The target is a lipoyl-binding domain-containing protein from Burkholderiales.

Target sequence: MSQEIEIRTDTAGTLLKIVAAPDALMSAGDDIAIMESMKMEIPLQAPAAGFIAEFFFEEGALLEEDAVLARFVLS

Starting nanobody, numbered sequentially along the chain: QVQLVESGGGLVQAGGSLRLSCAVSGRTLSDRQMGWFRQAPGKEREFVATISRRGTRTLYADSVKGRFTISRDTAKNMVFLQMNSLKIEDTALYYCAVNEYYGFYDGEYDQIYNYWGQGTQVTVSS

Predicted structure:
């Protein structure tokens, strides 16, 4: 069975940009999305090789701390 | 360039407590997810706990929930594991680990951590 993880926010903020395409293979460190929190742009990056299976929010969404942004499948 | 050095291990009686420390040098890691893993002889390394970049979110293995607490001191570039109510099955080599990328992940899987310490031994006796 494939190993799946949740990509979560660690602070409240705005989802400025979704960078990763669903199902596209990624390398560790590739940008998944860009958040804005406290006037800073903060990337959310792939932790390892894998891909995004699903995003749960759209660009412009206001996300609370600990929101599940995406489901990521480890390769 | 990045080094993690665990300390605080030792011999302790069942029911006792220990506090592990992980000192981090090299690039700043105060803004990265960090975790603790452990490995008993003849067993696979297993997840213990993880803490978010800013210390606001933690996750624990079911076997340690309510007994272990992960924390961090960003000013000192340190992460800690407070282990209470220790059991014989907690005996293991305990590793500190860090993910160098931005985000918060489940933390259960070894492959999301890029740098590892050499471990500190915890031995729980009856």
């Amino acid at each position: 069975m494939s190993q799946e993880i949740e990509i979560r926010t660690d602070t409240a903020g705005t989802l400025l940009k979704i960078v990763a395409a669903p199902d596209a293979l990624m390398s560790a460190g590739d940008d998944i999305a860009i958040m804005e929190s406290m006037k800073m742009e903060i990337p959310l990056q792939a932790p390892a090789a894998g891909f995004i299976a699903e995003f749960f929010f759209e660009e412009g969404a206001l996300l609370e701390e600990d929101a599940v942004l995406a489901r990521f499948v480890l390769s | 360039q990045v080094q993690l050095v665990e300390s605080g291990g030792g011999l302790v009686q069942a029911g006792g407590s220990l506090r592990l420390s992980c000192a981090v040098s090299g690039r700043t890691l105060s803004d990265r997810q960090m975790g603790w893993f452990r490995q008993a002889p003849g067993k696979e390394r297993e997840f213990v706990a993880t803490i978010s970049r800013r210390g606001t979110r933690t996750l624990y293995a079911d076997s340690v929930k309510g007994r272990f607490t992960i924390s961090r001191d960003t000013a000192k570039n340190m992460v800690f594991l407070q282990m209470n109510s220790l059991k014989i099955e907690d005996t293991a080599l305990y590793y500190c680990a860090v993910n160098e990328y931005y985000g918060f992940y489940d933390g259960e899987y070894d492959q999301i951590y890029n740098y590892w310490g050499q471990g500190t031994q915890v031995t729980v006796s009856s």

All structures and effects on binding described here are computed predictions, not laboratory measurements.

## Candidate 1: position 105

The edit puts histidine in place of the binder's Tyr105, a CDR3 residue that rests against target Ile7 and Pro47 and hydrogen-bonds to the backbone of target Gln45. It is predicted to be harmful, so the starting design remains the reference, meaning the best design so far. Histidine touches target Ile5, Ile7 and Pro47 but loses the hydrogen bond, probably because it lacks tyrosine's reach.

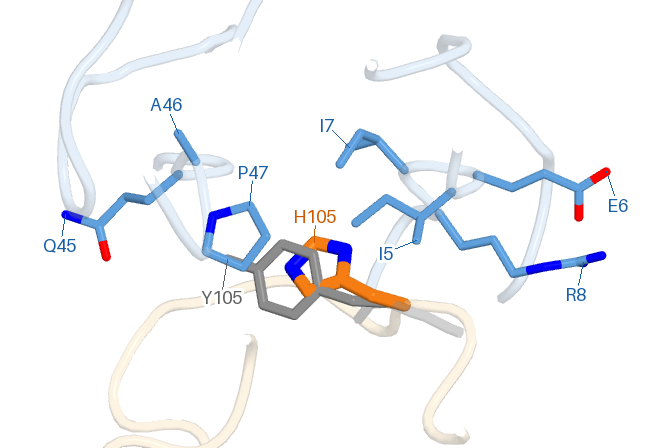
Histidine (new, orange) in place of Tyr105 (old, gray), with target residues including Ile7, Gln45 and Pro47 in blue. Dashes in these pictures mark polar contacts in a single prediction; the text counts only contacts that most of the models share.

## Candidate 2: position 111

Glutamate goes in place of Gln111, which lies against target Leu74. The computed effect is neutral, and the reference stays. Glutamate only grazes target Gln3 and Ala48, suggesting that the original contact contributes little.

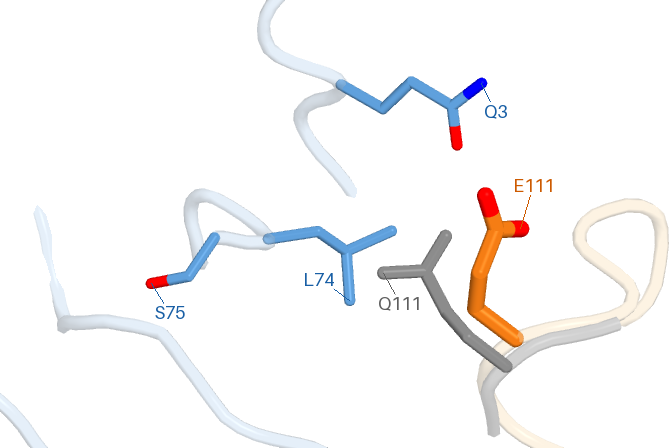
Glutamate in place of Gln111, near target Gln3, Leu74 and Ser75.

## Candidate 3: position 52

This candidate has glutamate in place of Ser52, a CDR2 residue in faint contact with target Asp10. By the model, it is less likely to bind than the reference. The contact stays faint, and binder Arg54 loses its hydrogen bond to target Thr11. Placing an acid beside an acid is a plausible cause.

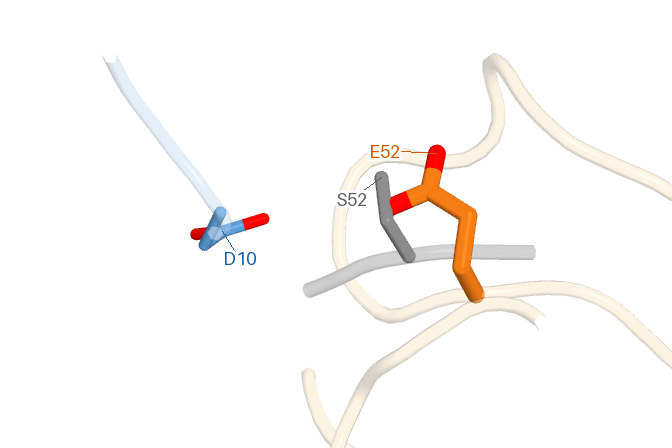
Glutamate in place of Ser52, beside target Asp10.

## Candidate 4: position 105

Methionine in place of Tyr105 replaces the side chain that meets target Ile7, Pro47 and the Gln45 backbone. The modelled interface deteriorates sharply, and no reliable binding pose emerges. Methionine is hydrophobic but has neither ring nor hydroxyl, so hydrophobicity alone seems insufficient here.

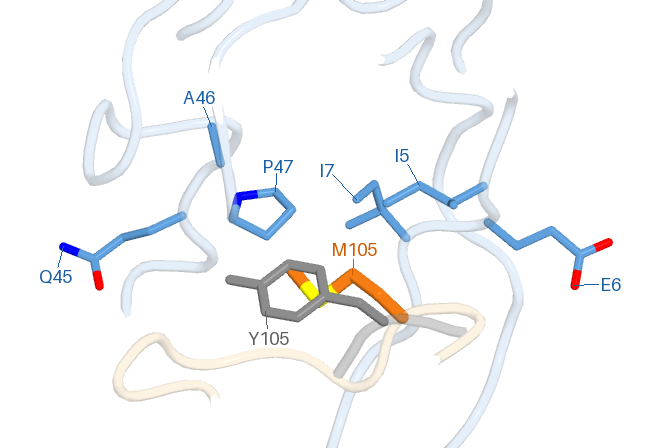
Methionine in place of Tyr105, with target Ile7, Gln45 and Pro47.

## Candidate 5: position 106

Here glutamate stands in place of Asp106, which touches target Ile5 and sits near the negative charge of target Glu6. The edit is predicted to be harmless, though it is not kept. Glutamate forms a salt bridge with target Arg8 and a backbone hydrogen bond with Glu6, whose charge remains close. Binder Arg54 gains a salt bridge to target Glu65, while binder Arg57 loses its bridge to target Asp66, so gains and losses may cancel.

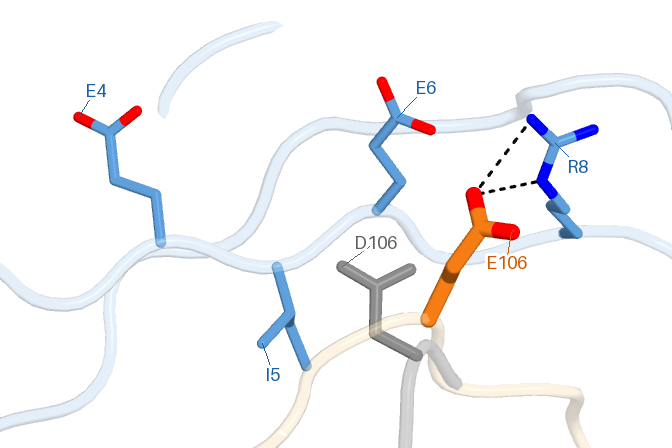
Glutamate in place of Asp106, alongside target Ile5, Glu6 and Arg8.

## Candidate 6: position 99

The edit is aspartate in place of Asn99, which just brushes target Pro47. It is computed to be unfavorable. Aspartate makes the same marginal contact, while binder Asp106 trades its packing on target Ile5 for a salt bridge with target Arg8. These contacts do not clearly explain the decline.

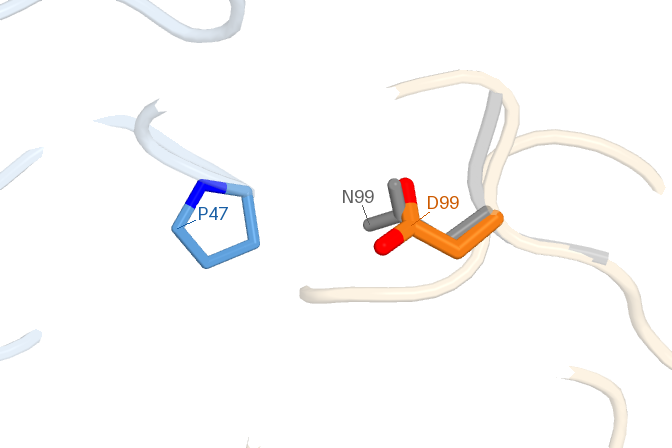
Aspartate in place of Asn99, next to target Pro47.

## Candidate 7: positions 103, 104 and 105

Three edits come together: threonine in place of Gly103, tyrosine in place of Phe104 and glutamine in place of Tyr105. In the reference, Gly103 skims target Leu44, Phe104 lies on target Arg8 and pairs with its backbone, and Tyr105 engages target Ile7, Gln45 and Pro47. The candidate is far less likely to bind, by the model, and cannot be placed with confidence. Losing Tyr105 is a reasonable suspect, but the edits cannot be separated.

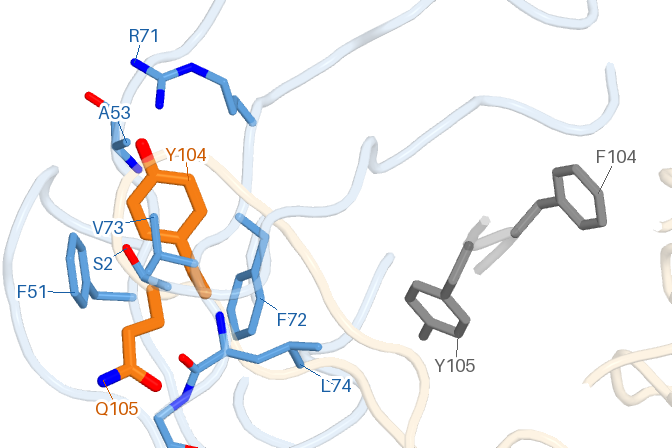
Tyrosine in place of Phe104 and glutamine in place of Tyr105, overlaid on the reference pose, with target Phe51, Arg71 and Leu74.

## Candidate 8: position 57

Lysine goes in place of Arg57, the CDR2 residue that packs against target Asp66 and forms a salt bridge with it. The modelled interface holds steady, and the reference keeps arginine. Lysine preserves both interactions, so either positive side chain appears to serve.

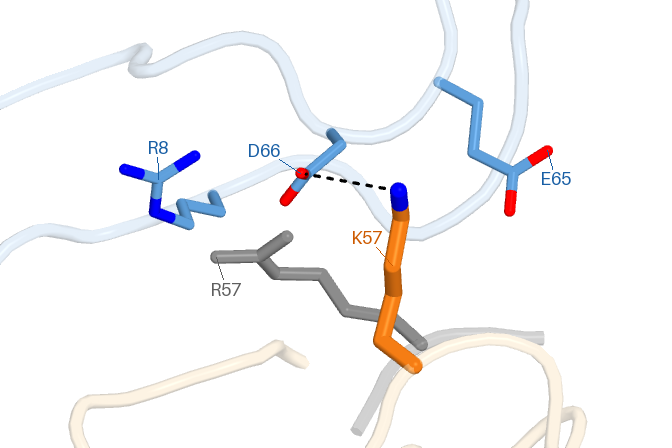
Lysine in place of Arg57, with target Arg8, Glu65 and Asp66.

## Candidate 9: position 109

Valine in place of Tyr109 shortens a side chain that covers target Gln3, Ile5 and Leu74. The edit is predicted to be helpful, and this candidate becomes the reference. Valine still touches Gln3 and Ile5 but no longer reaches Leu74. A large ring seems unnecessary here, although the contacts do not explain the gain.

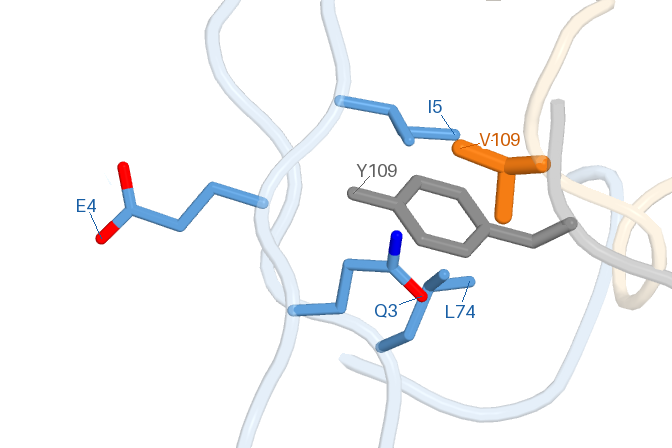
Valine in place of Tyr109, near target Gln3, Ile5 and Leu74.

## Candidate 10: position 106

Glutamate in place of Asp106 now goes into the Val109 reference, where aspartate touches target Ile5 and hydrogen-bonds to the backbone of target Glu6, close to its charge. The result is computed to be unfavorable. Glutamate again bridges to target Arg8 and stays near Glu6, but binder Tyr102 loses its packing on target Pro43 and its hydrogen bonds to target Gln45. Binder Arg57 also approaches the like-charged Arg8. The longer acid may shift the loop in this background, a reminder that an edit's effect depends on the surrounding sequence.

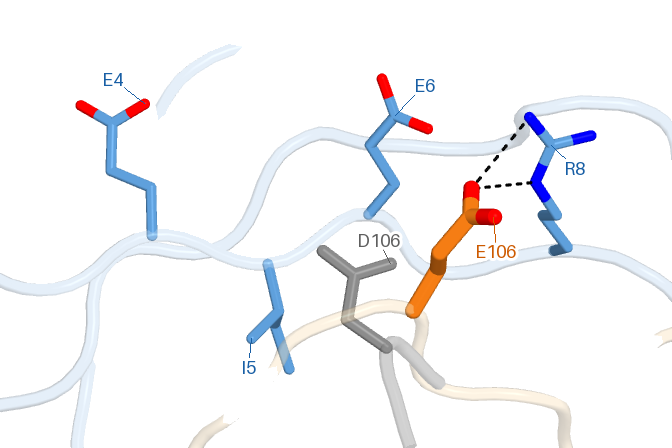
Glutamate in place of Asp106, with target Glu4, Ile5, Glu6 and Arg8.

## Candidate 11: positions 57, 104 and 112

This candidate combines glutamate in place of Arg57, arginine in place of Phe104 and tyrosine in place of Ile112. The old residues contact target Asp66, Arg8 and Pro47, respectively. Together the edits are predicted to be very harmful, leaving no dependable pose. In the reference arrangement, glutamate would face Asp66 and arginine would face Arg8, so repulsion is plausible, though no single edit can be blamed.

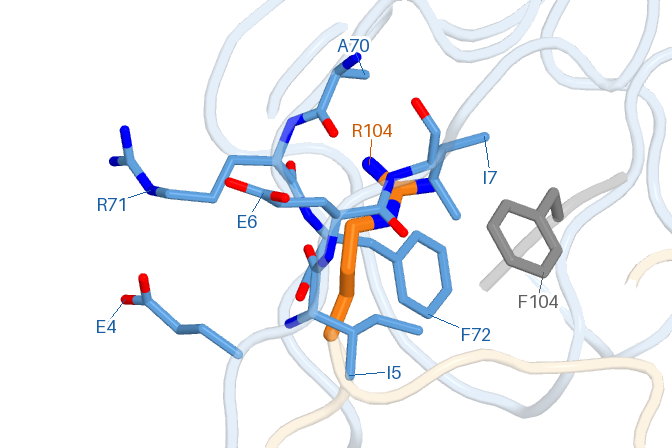
Arginine in place of Phe104, superimposed on the reference pose, with target Ile5, Glu6, Ile7 and Arg71.

## Candidate 12: positions 57, 104 and 109

The edits are asparagine in place of Arg57, tryptophan in place of Phe104 and tyrosine in place of Val109. Beforehand, Arg57 forms a salt bridge with target Asp66, Phe104 lies along target Arg8, and Val109 touches target Gln3 and Ile5. The modelled interface improves, and all three edits enter the reference.

Asn57 hydrogen-bonds to target Glu65 and packs against it and Asp66. Trp104 keeps the packing and backbone bond with Arg8, extends over target Thr9 and Asp10, and hydrogen-bonds to Asp66. Tyr109 regains target Leu74. Elsewhere, binder Ser52 bonds to target Asp10 and binder Asp106 pairs backbones with target Glu6, while binder Tyr101 leaves target Pro47. Tryptophan's broader ring and NH donor could suit this acidic patch, but the credit belongs to the combination.

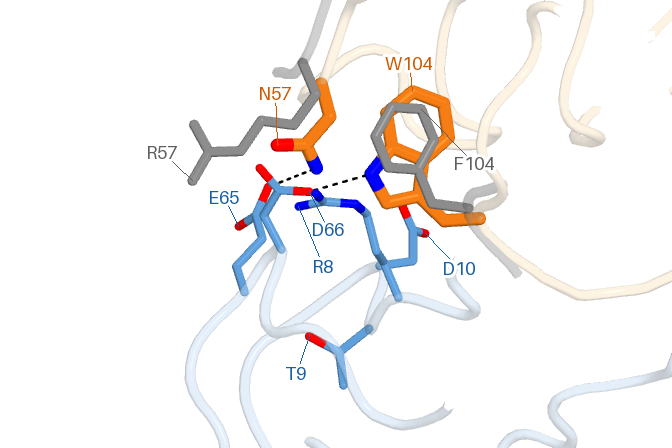
Tryptophan in place of Phe104 and asparagine in place of Arg57, among target Arg8, Thr9, Asp10, Glu65 and Asp66.

## Candidate 13: position 109

Glutamine is tried in place of the restored Tyr109, which rests on target Gln3, Ile5 and Leu74. By the model, binding is about as likely as before, and tyrosine stays. Glutamine reaches the same residues, although binder Asp106 loses a hydrogen bond to the target's Glu6 backbone. Again, this position does not appear to need a ring.

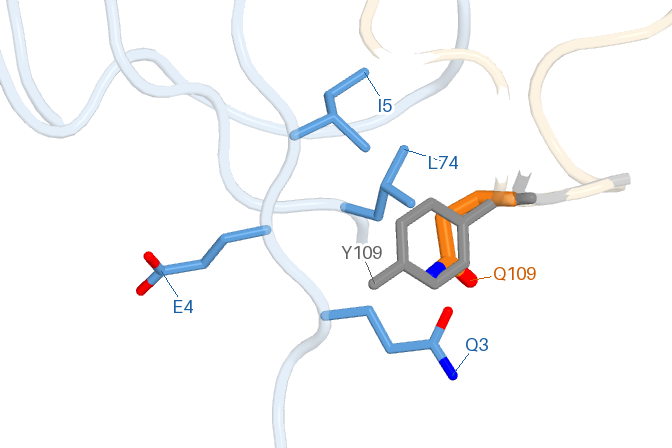
Glutamine in place of Tyr109, beside target Gln3, Ile5 and Leu74.

## Candidate 14: position 56

Histidine in place of Thr56 changes a CDR2 residue that hydrogen-bonds to target Glu65. The edit is predicted to be harmless but brings no gain and is not carried forward. Histidine keeps that bond, which probably explains the tolerance, even though binder Asn57 stops packing against Glu65.

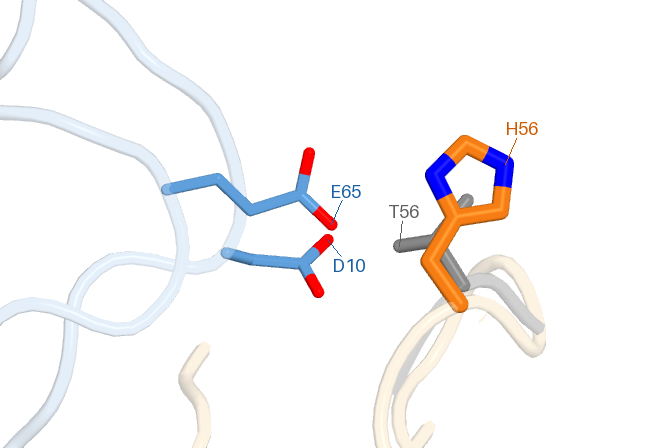
Histidine in place of Thr56, near target Asp10 and Glu65.

## Candidate 15: position 105

Leucine goes in place of Tyr105, which in this reference contacts target Ile5, Ile7 and Pro47 and bonds to the target's Gln45 backbone. This is computed to be strongly unfavorable. Leucine retains only the packing on Ile7 and Pro47. Binder Asp106 also loses its Ile5 contact and its backbone pairing with target Glu6, and binder Asn57 comes off target Asp66. Tyrosine may therefore help position its neighbors as well as making its own contacts.

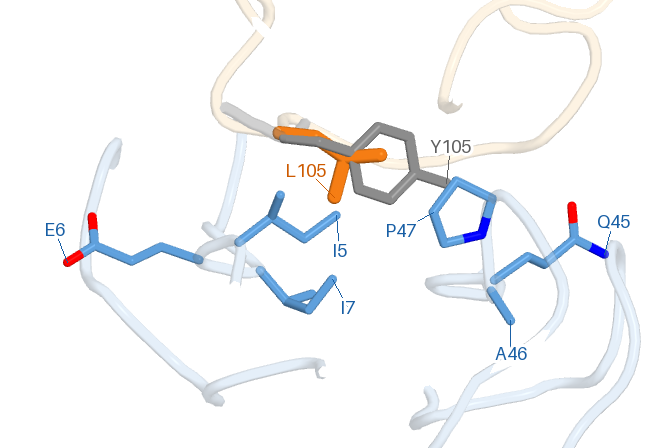
Leucine in place of Tyr105, with target Ile5, Ile7, Gln45 and Pro47.

## Candidate 16: positions 104, 105 and 109

This candidate carries tyrosine in place of Trp104, lysine in place of Tyr105 and glycine in place of Tyr109. Between them, the old rings cover target Arg8 through Asp10, plus Gln3, Ile5, Ile7, Pro47 and Leu74. The modelled interface deteriorates severely, with no trustworthy pose to inspect. Lost aromatic packing is a likely cause, though each edit's share is unknown.

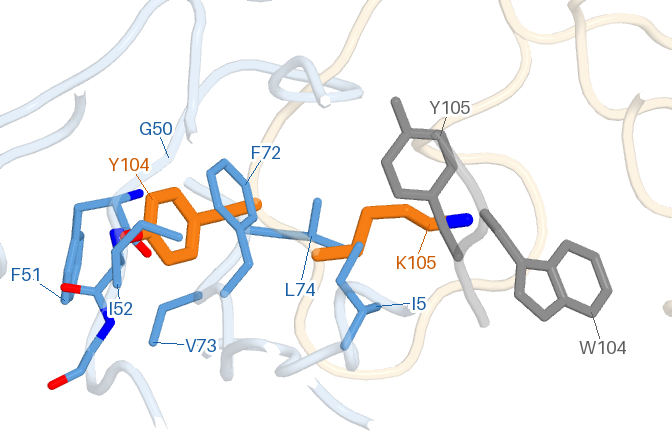
Tyrosine in place of Trp104 and lysine in place of Tyr105, laid onto the reference pose, with target Ile5, Phe51 and Leu74.

## Candidate 17: position 104

The edit is glutamate in place of Trp104, which spans target Arg8, Thr9 and Asp10 and bonds to target Asp66. By the model, the candidate is much less likely to bind, and its placement is uncertain. Although glutamate might pair with Arg8, it removes a broad packing surface and brings negative charge toward Asp10 and Asp66, which probably costs far more.

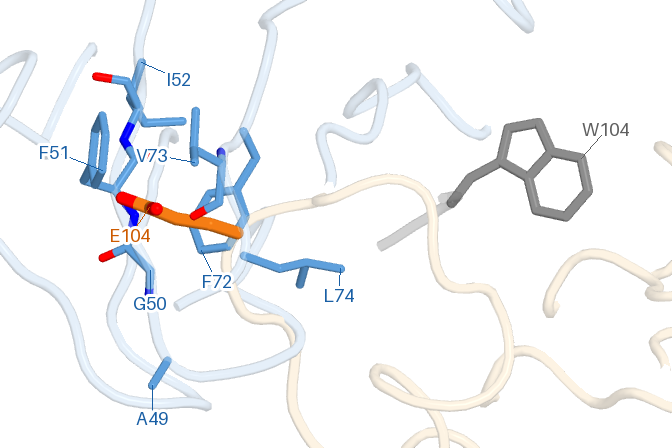
Glutamate in place of Trp104, overlaid on the reference pose, with target Phe51, Phe72 and Leu74.

## Candidate 18: position 106

Serine goes in place of Asp106, which touches target Ile5 and Glu6 and bonds to the Glu6 backbone while sitting near its charge. The edit is computed to be favorable and joins the reference. Serine keeps the hydrogen bonds without the charge. Binder Asn57 also gains a hydrogen bond to target Asp10, and binder Ile112 now reaches target Leu74. Relief of repulsion is the likely reason, consistent with glutamate failing to help in either background.

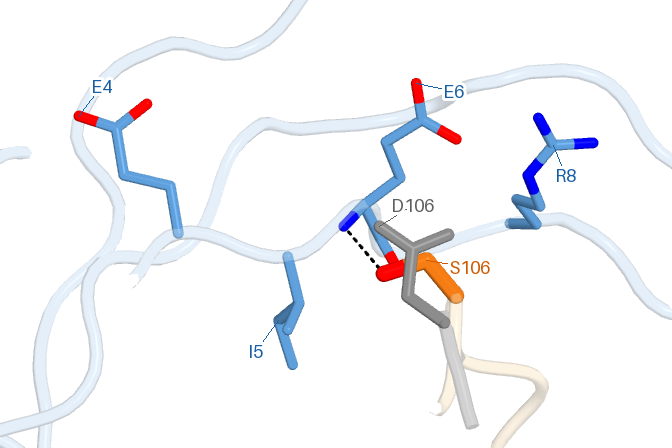
Serine in place of Asp106, alongside target Ile5, Glu6 and Arg8.

## What the predictions favor

Candidate 18 is the best design overall. It has a confidently modelled interface and is far more likely to bind than the start, by the model. It carries asparagine in place of Arg57, tryptophan in place of Phe104 and serine in place of Asp106.

Final sequence: QVQLVESGGGLVQAGGSLRLSCAVSGRTLSDRQMGWFRQAPGKEREFVATISRRGTNTLYADSVKGRFTISRDTAKNMVFLQMNSLKIEDTALYYCAVNEYYGWYSGEYDQIYNYWGQGTQVTVSS

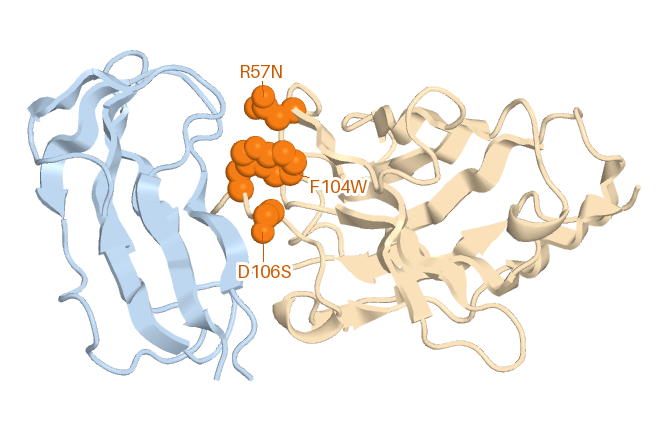
The final complex, with the target pale blue, the binder pale orange and side chains that differ from the start as orange spheres.

The predictions favor a CDR3 that pairs its backbone with the target's strands, through binder Tyr102 at target Gln45, Trp104 at target Arg8 and Ser106 at target Glu6. The clearest side-chain preference is tyrosine at 105, which combines packing on target Ile7 and Pro47 with a bond to the Gln45 backbone. Position 104 suits a large aromatic residue, and 106 a small, uncharged polar one. Binder Tyr101 and Ile112 add packing, though neither is edited alone.

In CDR2, the favored design meets target Asp10, Glu65 and Asp66 with positive or neutral hydrogen-bond donors: binder Ser52, Arg53, Arg54 and Asn57. Binder positions 56, 109 and 111 tolerate the single edits tried. The changes to avoid, by these predictions, are replacing Tyr105 and placing acids at binder positions 52, 99, 104 or 106.